Q: What is the target, and where is the site?

A: It is a bacterial protein containing an AraC-type arabinose-binding/dimerisation domain. The modelled site spans several strands, the adjoining loops and a helical stretch near the N terminus.

Q: The target sequence is: MQREPEWERGQNARTLVKYDDLRVVLTVLKAHARIPDHQTEGRIAIQTIRGHITVRASGRTFSLPTGGLLALDRGVRHDVEAVDDSAFLLTIAWPDKAV

The starting binder, a nanobody, is: EVQLVESGGGLVQPGRSLTLSCAASGFTFSNFNMGWYRQAPGKQRELVAAILGSETYYADSVKGRFTISRDNAKNSIYLQMNSLRPEDTALYYCARDDPPLMTEDPDYWGQGTQVTVSS

Folding the sequences together gives this model.
């Protein structure tokens, strides 16, 4: 668990693309920063663009070095932890909102 | 129908305290990250505090003075604001965002509650 000051300085997120049914968010994490266990109503793809993150989901741990890509269906709980200073793209799709 | 209703704003003197509340409905509250944003006249909206699972985040400008908390049984989050300064004057919004972090443009907002800190 990261202490509050280090956590605050350890992550930042910026929305790059926003439609009703599609979101792309750039997220930056300092080494050892964590995004705690959570879920979303959308399907997600997580792609590491710099550094190395791990994602825990469904009782498994996925290692995503630069270029690594993981897709999770809606409602799958997961967390994210940076091994190194990292950046990743989070793409979220809500198929039901496209109609 | 996600609804977020803020309350607790008002006019207070510098150095005093206020507690803001946000009542949420229309979703399973405990599944989502929540936060407080504020927008001062002529300024961009900024994230003030967020509660992400069991972890909290604070903007540098409020750290040590403000405390966010959540009560899942009441579907509510709170912002305890101590040692208020004129610079804290703003419309304060409760927000929910679907990404794992509170971004600058969350998906759901309340109407906001005005906090004015003035002599």
């Amino acid at each position: 668990m990261q202490r509050e000051p280090e956590w605050e300085r350890g992550q930042n997120a910026r929305t790059l693309v926003k439609y009703d049914d599609l979101r792309v968010v750039l997220t930056v994490l300092k080494a050892h920063a964590r995004i705690p266990d959570h879920q979303t109503e959308g399907r997600i793809a997580i792609q590491t663009i710099r550094g190395h993150i791990t994602v825990r989901a469904s009782g498994r741990t996925f290692s995503l070095p630069t270029g690594g890509l993981l897709a999770l269906d809606r409602g799958v709980r997961h967390d994210v932890e940076a091994v190194d200073d990292s950046a990743f793209l989070l793409t979220i799709a809500w198929p039901d909102k496209a109609v | 129908e996600v609804q977020l209703v803020e309350s607790g704003g008002g006019l207070v003197q510098p150095g005093r305290s206020l507690t803001l509340s946000c009542a949420a409905s229309g979703f399973t509250f405990s599944n989502f990250n929540m936060g407080w944003y504020r927008q001062a006249p002529g300024k961009q909206r900024e994230l003030v505090a967020a509660i992400l699972g069991s972890e909290t985040y604070y903007a540098d400008s409020v750290k040590g003075r403000f405390t966010i908390s959540r009560d899942n049984a009441k579907n509510s989050i709170y912002l305890q604001m101590n040692s208020l300064r004129p610079e804290d004057t703003a419309l304060y919004y409760c927000a929910r965002d679907d990404p794992p972090l509170m971004t600058e443009d969350p998906d759901y907002w309340g109407q906001g509650t005005q906090v004015t800190v003035s002599s």

How should I read the results?

A: Every structure and outcome here is computed, and none is measured. Each round makes substitutions in the incumbent, the best binder so far, and is compared with it. Numbering is sequential along each chain, with no antibody scheme.

Q: Round 1 makes L52I/E55Y/P106A, in CDR2 and CDR3. What do the original residues touch, and what happens?

A: The starting design has no reliable pose, so their contacts are unknown. The variant ranks worse and is dropped. It cannot be placed reliably either, which leaves the result unexplained.

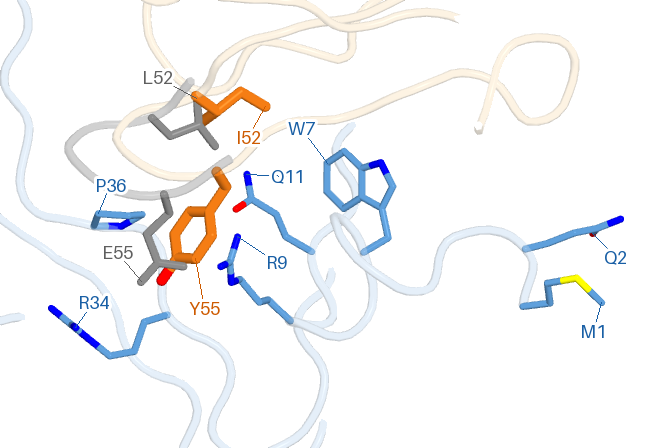
E55Y and L52I near target W7, R9, R34 and P36, with old side chains gray, new ones orange and target residues blue. Each close-up shows one of several predicted models, with close polar atoms joined by dashes; a bond that most other predictions lack is treated as absent in the text.

Q: What about F29V, in CDR1, in round 2?

A: The contacts of F29 are likewise unknown. This design ranks better and becomes the incumbent. V29 makes no lasting contact with the target, so the smaller side chain may act indirectly, through the shape of CDR1.

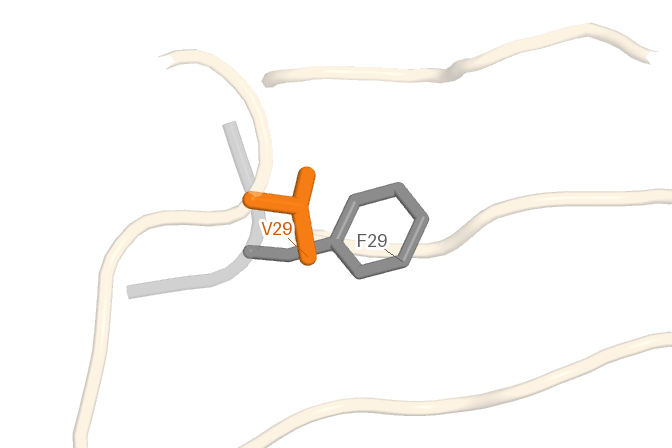
F29V, with no target residue close enough to be drawn.

Q: How does round 3 go, with L52V/T103Q?

A: L52 rests against target P36 and H38, while T103 in CDR3 grazes target T15. Predicted affinity is lower, and the incumbent stays. The pose becomes uncertain. Valine may be too short to fill leucine's place, but the two substitutions cannot be judged separately.

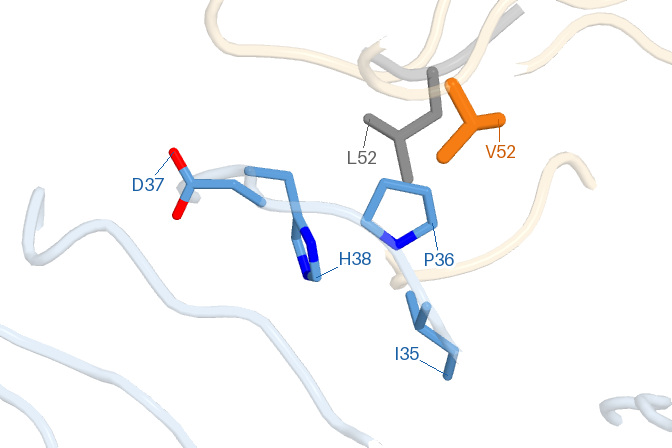
L52V beside target I35, P36, D37 and H38.

Q: Round 4 changes three acidic CDR3 residues with D98I/E104T/D105E. What do they contact?

A: D98 lies against target W94, and E104 brushes target T15. D105 holds target K18 through a salt bridge and a backbone hydrogen bond. The trio ranks worse and is discarded. No dependable pose emerges, though removing two negative charges near a lysine could contribute.

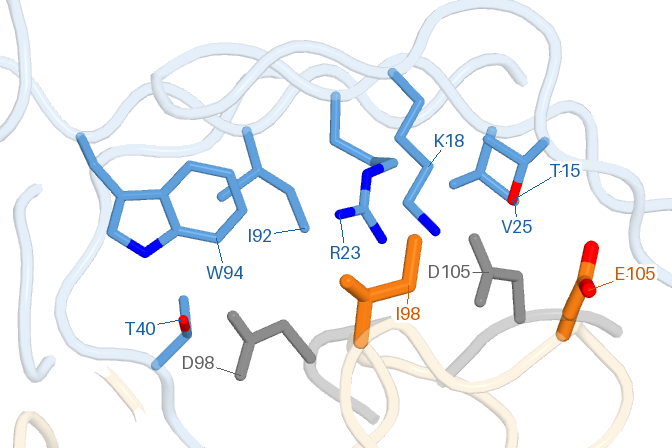
D98I and D105E among target T15, K18, R23 and W94.

Q: And N31S/L101I in round 5?

A: N31 in CDR1 lies against target Q39, pairs with it backbone to backbone, and also hydrogen-bonds to target Q39 and R77. L101 in CDR3 covers target Q11, N12 and A13. The pair is predicted to stabilize the complex and joins F29V in the incumbent. S31 keeps the same interactions, and I101 covers target N12 and A13. A compact serine or a branched isoleucine may fit more easily, but the contacts show no clear cause.

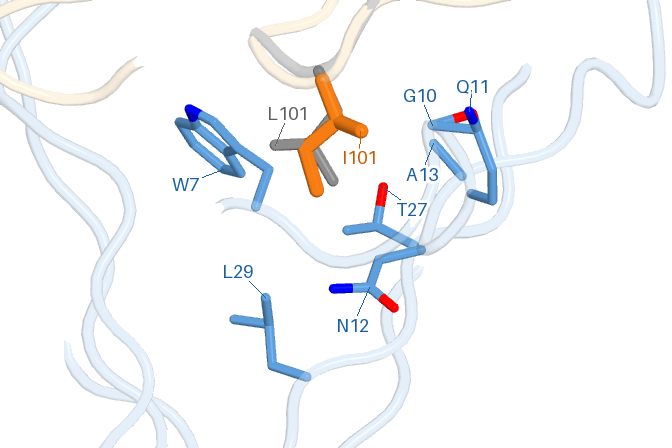
L101I beside target Q11, N12 and A13.

Q: Round 6 tries D107L in CDR3. What is the aspartate doing?

A: It sits against target R23 and W94, forming a salt bridge with the arginine. Predicted affinity is far lower with leucine, so the incumbent stands. L107 keeps only the W94 contact. Binder P99 and T103 also lose target R23, and D105 loses its backbone bond to target K18, although E55 gains a salt bridge to target R9. In this background, the charge probably helps hold CDR3 against that basic patch.

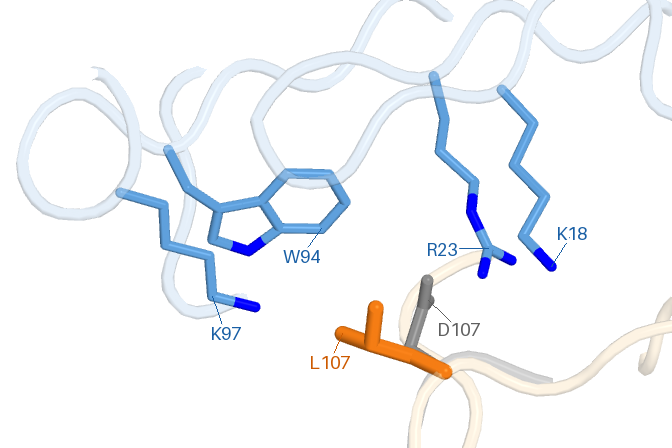
D107L among target K18, R23, W94 and K97.

Q: What does T56I do in round 7?

A: T56 in CDR2 has no persistent target contact. The ranking is essentially unchanged, and the substitution is not kept. I56 only skims target R9, presumably burying too little surface to matter.

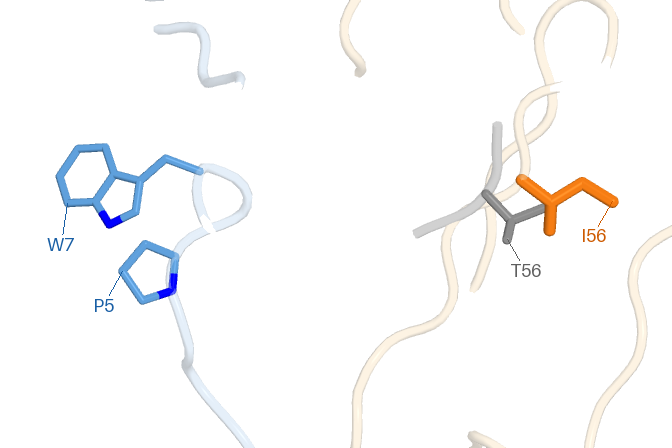
T56I near target P5 and W7.

Q: Round 8 combines E55D/Y57R/D107L. How does that fare?

A: In CDR2, E55 lightly touches target P36 and Y57 leans on target R9, while D107 has its salt bridge to target R23. The combination ranks worse and is set aside. D55 settles against target P36, R57 against W7 and L107 against W94, and binder D98 gains a hydrogen bond to target T40. The CDR3 contacts lost in round 6 disappear again, which likely outweighs these gains.

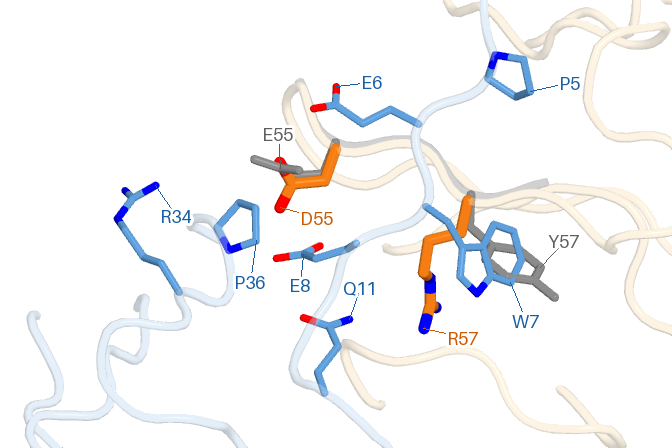
Y57R and E55D near target E6, W7, E8 and P36.

Q: What happens with L52I/D98N/T103S in round 9?

A: L52 contacts target P36 and H38. D98 touches target T40 and W94, hydrogen-bonding to the latter, and T103 hydrogen-bonds to target R23. The set is predicted to destabilize the complex greatly and is rejected. No reliable pose remains. Each change is chemically modest, but together they may disturb three points of attachment.

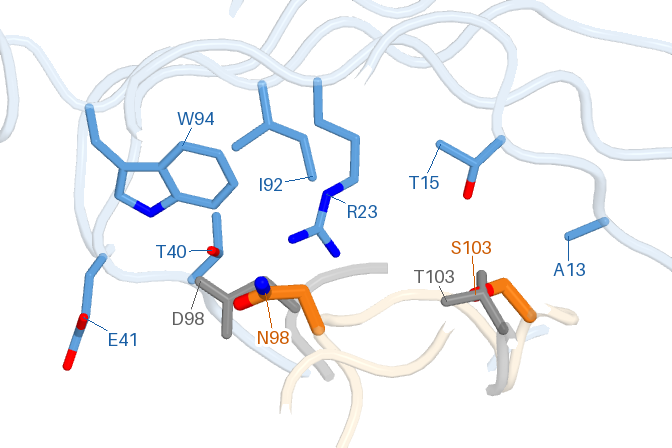
D98N and T103S among target R23, T40, E41 and W94.

Q: And Y57R/D107L in round 10?

A: Y57 starts against target R9, and D107 against target R23 and W94. Predicted affinity is lower, leaving the incumbent in place. The pose shifts: R57 hydrogen-bonds to target Q11 and, along with binder L47, meets target W7. L107 retains W94, but the same CDR3 links to target R23 and K18 go. The drop is milder than with D107L alone, suggesting that the arginine partly compensates.

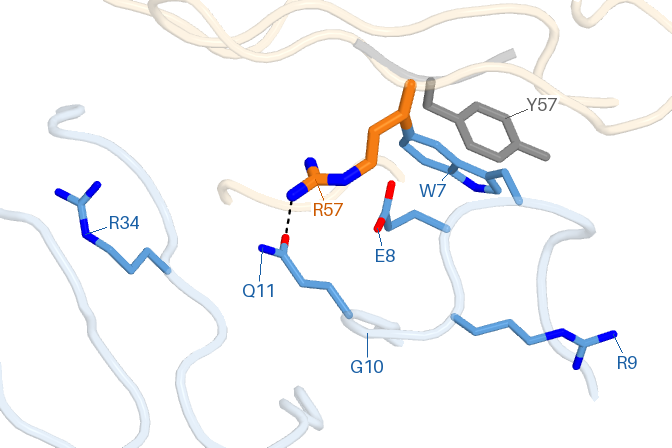
Y57R beside target W7, R9 and Q11.

Q: Round 11 tries N33P/Y57R/D107L. What comes of it?

A: N33 in CDR1 has no stable target contact, and Y57 and D107 have the partners just described. This design ranks far better, and all three substitutions enter the incumbent. R57 now lies along target E6 and R9, forming a salt bridge with E6. L107 touches target W94, and binder D98 gains a hydrogen bond to the backbone of target E41, despite their like charges. Several CDR3 links to target R23 and K18 are still lost.

Only N33P separates this design from round 10, so the proline makes the difference in this combination. It has no stable target contact either. Because proline restricts the backbone, it may set the loops in an arrangement that suits the other two substitutions.

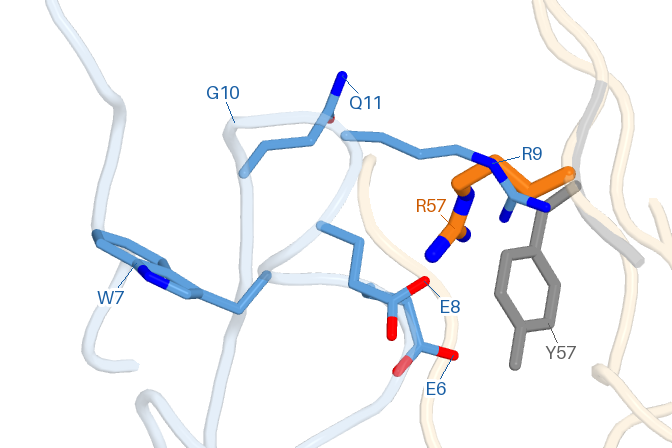
Y57R beside target E6, W7, E8 and R9.

Q: What about P99F, in CDR3, in round 12?

A: P99 nestles against the hydrophobic target residues V25 and I92. Phenylalanine is predicted to destabilize the complex and is not adopted. It keeps both contacts and adds target R23, L90 and W94, but binder D97 loses its salt bridge to R23, and D98 its packing against target E41. The bulky ring, or the loss of proline's rigidity, may displace its neighbours.

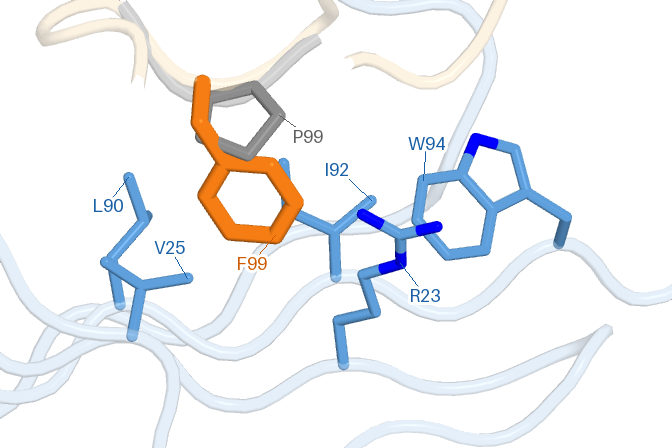
P99F among target R23, V25, L90, I92 and W94.

Q: Round 13 makes F32S in CDR1. Where does that ring sit?

A: It lies across the target loop at Q39, T40 and E41. Predicted affinity is far lower with serine, so F32 stays. S32 makes no lasting contact, the pose moves, and binder D98 loses its bond to the backbone of target E41. The broad ring probably seats both CDR1 and CDR3 on this loop.

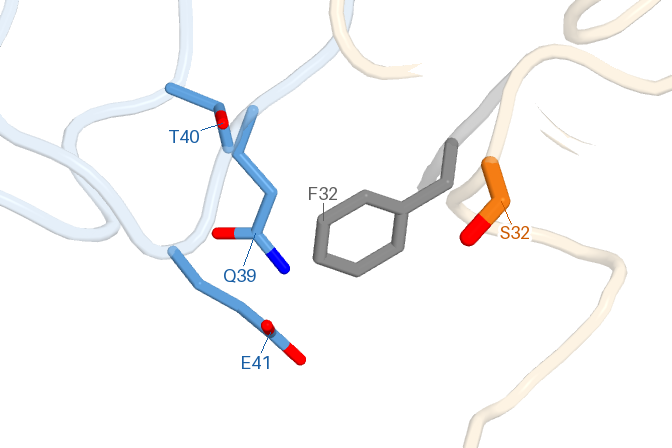
F32S beside target Q39, T40 and E41.

Q: Round 14 applies S31N/I101L, restoring two starting residues. What follows?

A: S31 bonds to target Q39 and R77, and I101 covers target Q11 through A13. The reversal ranks far worse and is dropped. N31 and L101 keep those same partners, but binder D98 and Y108 no longer press against target E41. This agrees with round 5 and suggests a subtle effect on seating, without showing which position is responsible.

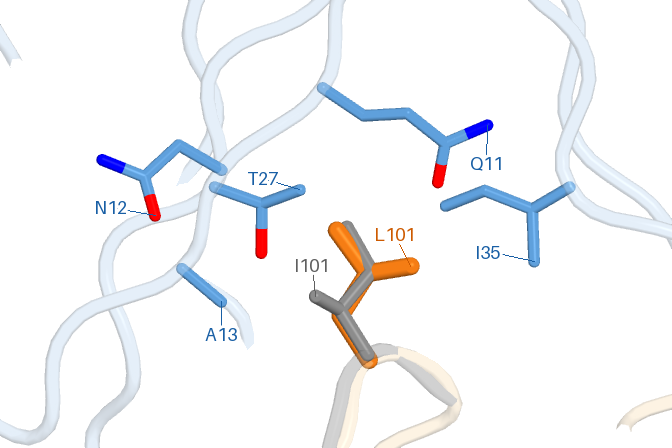
I101L near target Q11, N12, A13, T27 and I35.

Q: How does F32N do in round 15?

A: F32, as before, spans target Q39 to E41. Predicted affinity is lower, and the incumbent holds. N32 hydrogen-bonds to the backbone of target Q39, while binder D98 trades its bonds to the backbone of target E41 and G42 for one to T40. Asparagine's bond may explain why it costs less than serine, yet neither seems to replace the ring's packing.

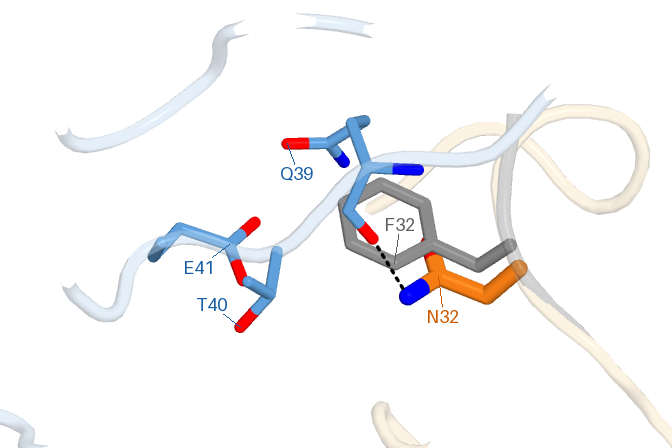
F32N beside target Q39, T40 and E41.

Q: Round 16 brings S31N/R57Y/D98F. What is at those positions?

A: S31 bonds to target Q39 and R77, and R57 pairs with target E6. D98 hydrogen-bonds to target W94 and the backbone of E41 and G42. The variant ranks far worse and is discarded. Its pose is unresolved. Phenylalanine cannot make aspartate's side-chain bonds, and tyrosine lacks arginine's charge, so several losses may add up.

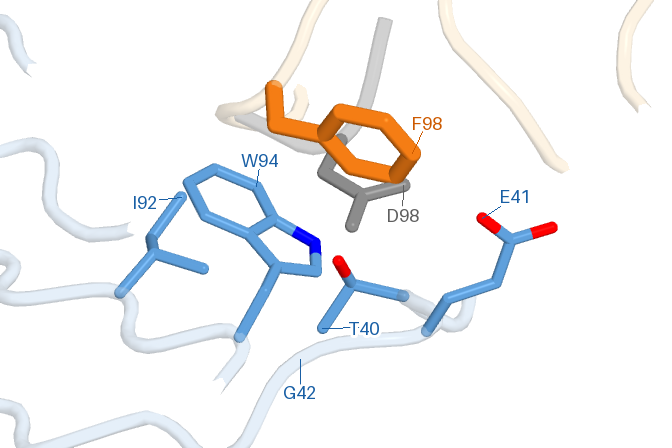
D98F among target T40, E41, G42 and W94.

Q: What does L52F do in round 17?

A: L52 still rests on target P36 and H38. This single change is predicted to destabilize the complex severely, so leucine is retained. There is no trustworthy pose to inspect, but a rigid aromatic ring may be too large for the space beside that loop.

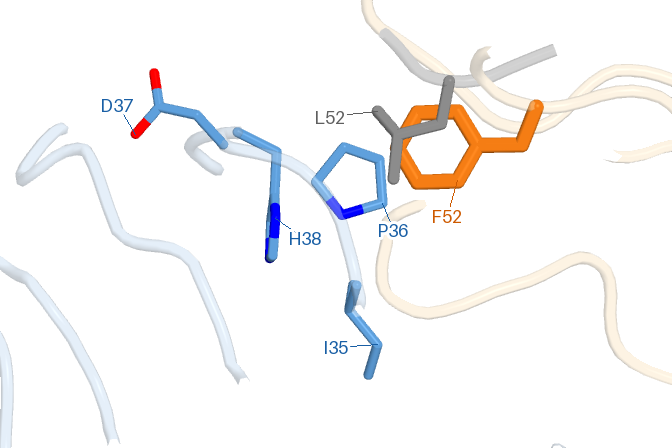
L52F beside target I35, P36, D37 and H38.

Q: And D105Q in round 18?

A: D105 forms a salt bridge with target K18 and backbone hydrogen bonds with target K18 and R23. Predicted affinity is far lower, and the aspartate stays. Q105 still touches K18 and bonds to R23, but loses both the salt bridge and the hydrogen bond to K18. Contacts with target E41 and G42 also thin out. The charge pair likely steadies much of CDR3.

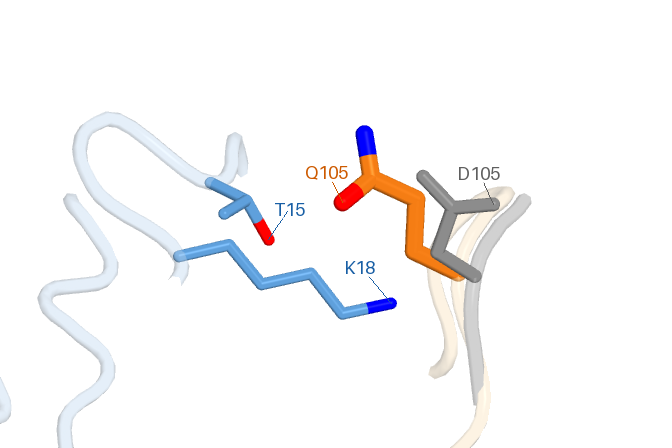
D105Q near target T15 and K18.

Q: Round 19 tries L52F/I101N/D105W. How does it compare?

A: L52 meets target P36 and H38, I101 covers target Q11 through A13, and D105 pairs with target K18. The design ranks far worse and is not kept. It cannot be placed with confidence. L52F and the loss of charge at 105 are each costly in earlier rounds and may suffice here, so the effect of I101N is unknown.

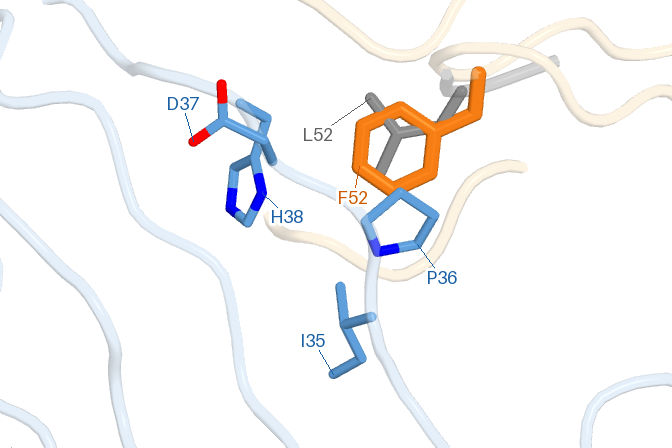
L52F near target I35, P36, D37 and H38.

Q: Which design is best overall?

A: The incumbent from round 11, carrying F29V/N31S/N33P/Y57R/L101I/D107L. It ranks far better than the start and has a confidently predicted interface.

Its sequence is: EVQLVESGGGLVQPGRSLTLSCAASGFTVSSFPMGWYRQAPGKQRELVAAILGSETRYADSVKGRFTISRDNAKNSIYLQMNSLRPEDTALYYCARDDPPIMTEDPLYWGQGTQVTVSS

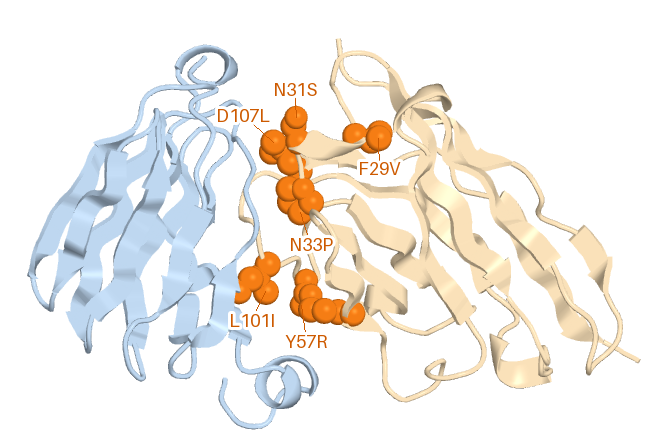
The whole final complex, with the target pale blue, the binder pale orange and side chains that differ from the start as orange spheres.

Q: What does this target want from a binder?

A: The predictions favor a close fit along the target loop from P36 to G42. That means leucine at binder position 52, an aromatic ring at 32, and hydrogen bonds from S31 and D98, although those last two are only ever changed alongside others. On the strands, they favor compact P99 against target V25 and I92, and I101, introduced together with S31, against target Q11 through A13.

Complementary charges surround this core. The best supported is binder D105 with target K18. The model also pairs binder D97 with target R23, R57 with target E6, R96 with target E41, and framework K63 with target E8. Away from direct contact, it favors V29 and P33, and R57 and L107 come out ahead only in the company of that proline.

The predictions argue against bulky rings at binder positions 52 and 99, small polar residues at 32, and a neutral side chain at 105. Extra contacts at one position are not favored when they cost neighbouring residues their hold.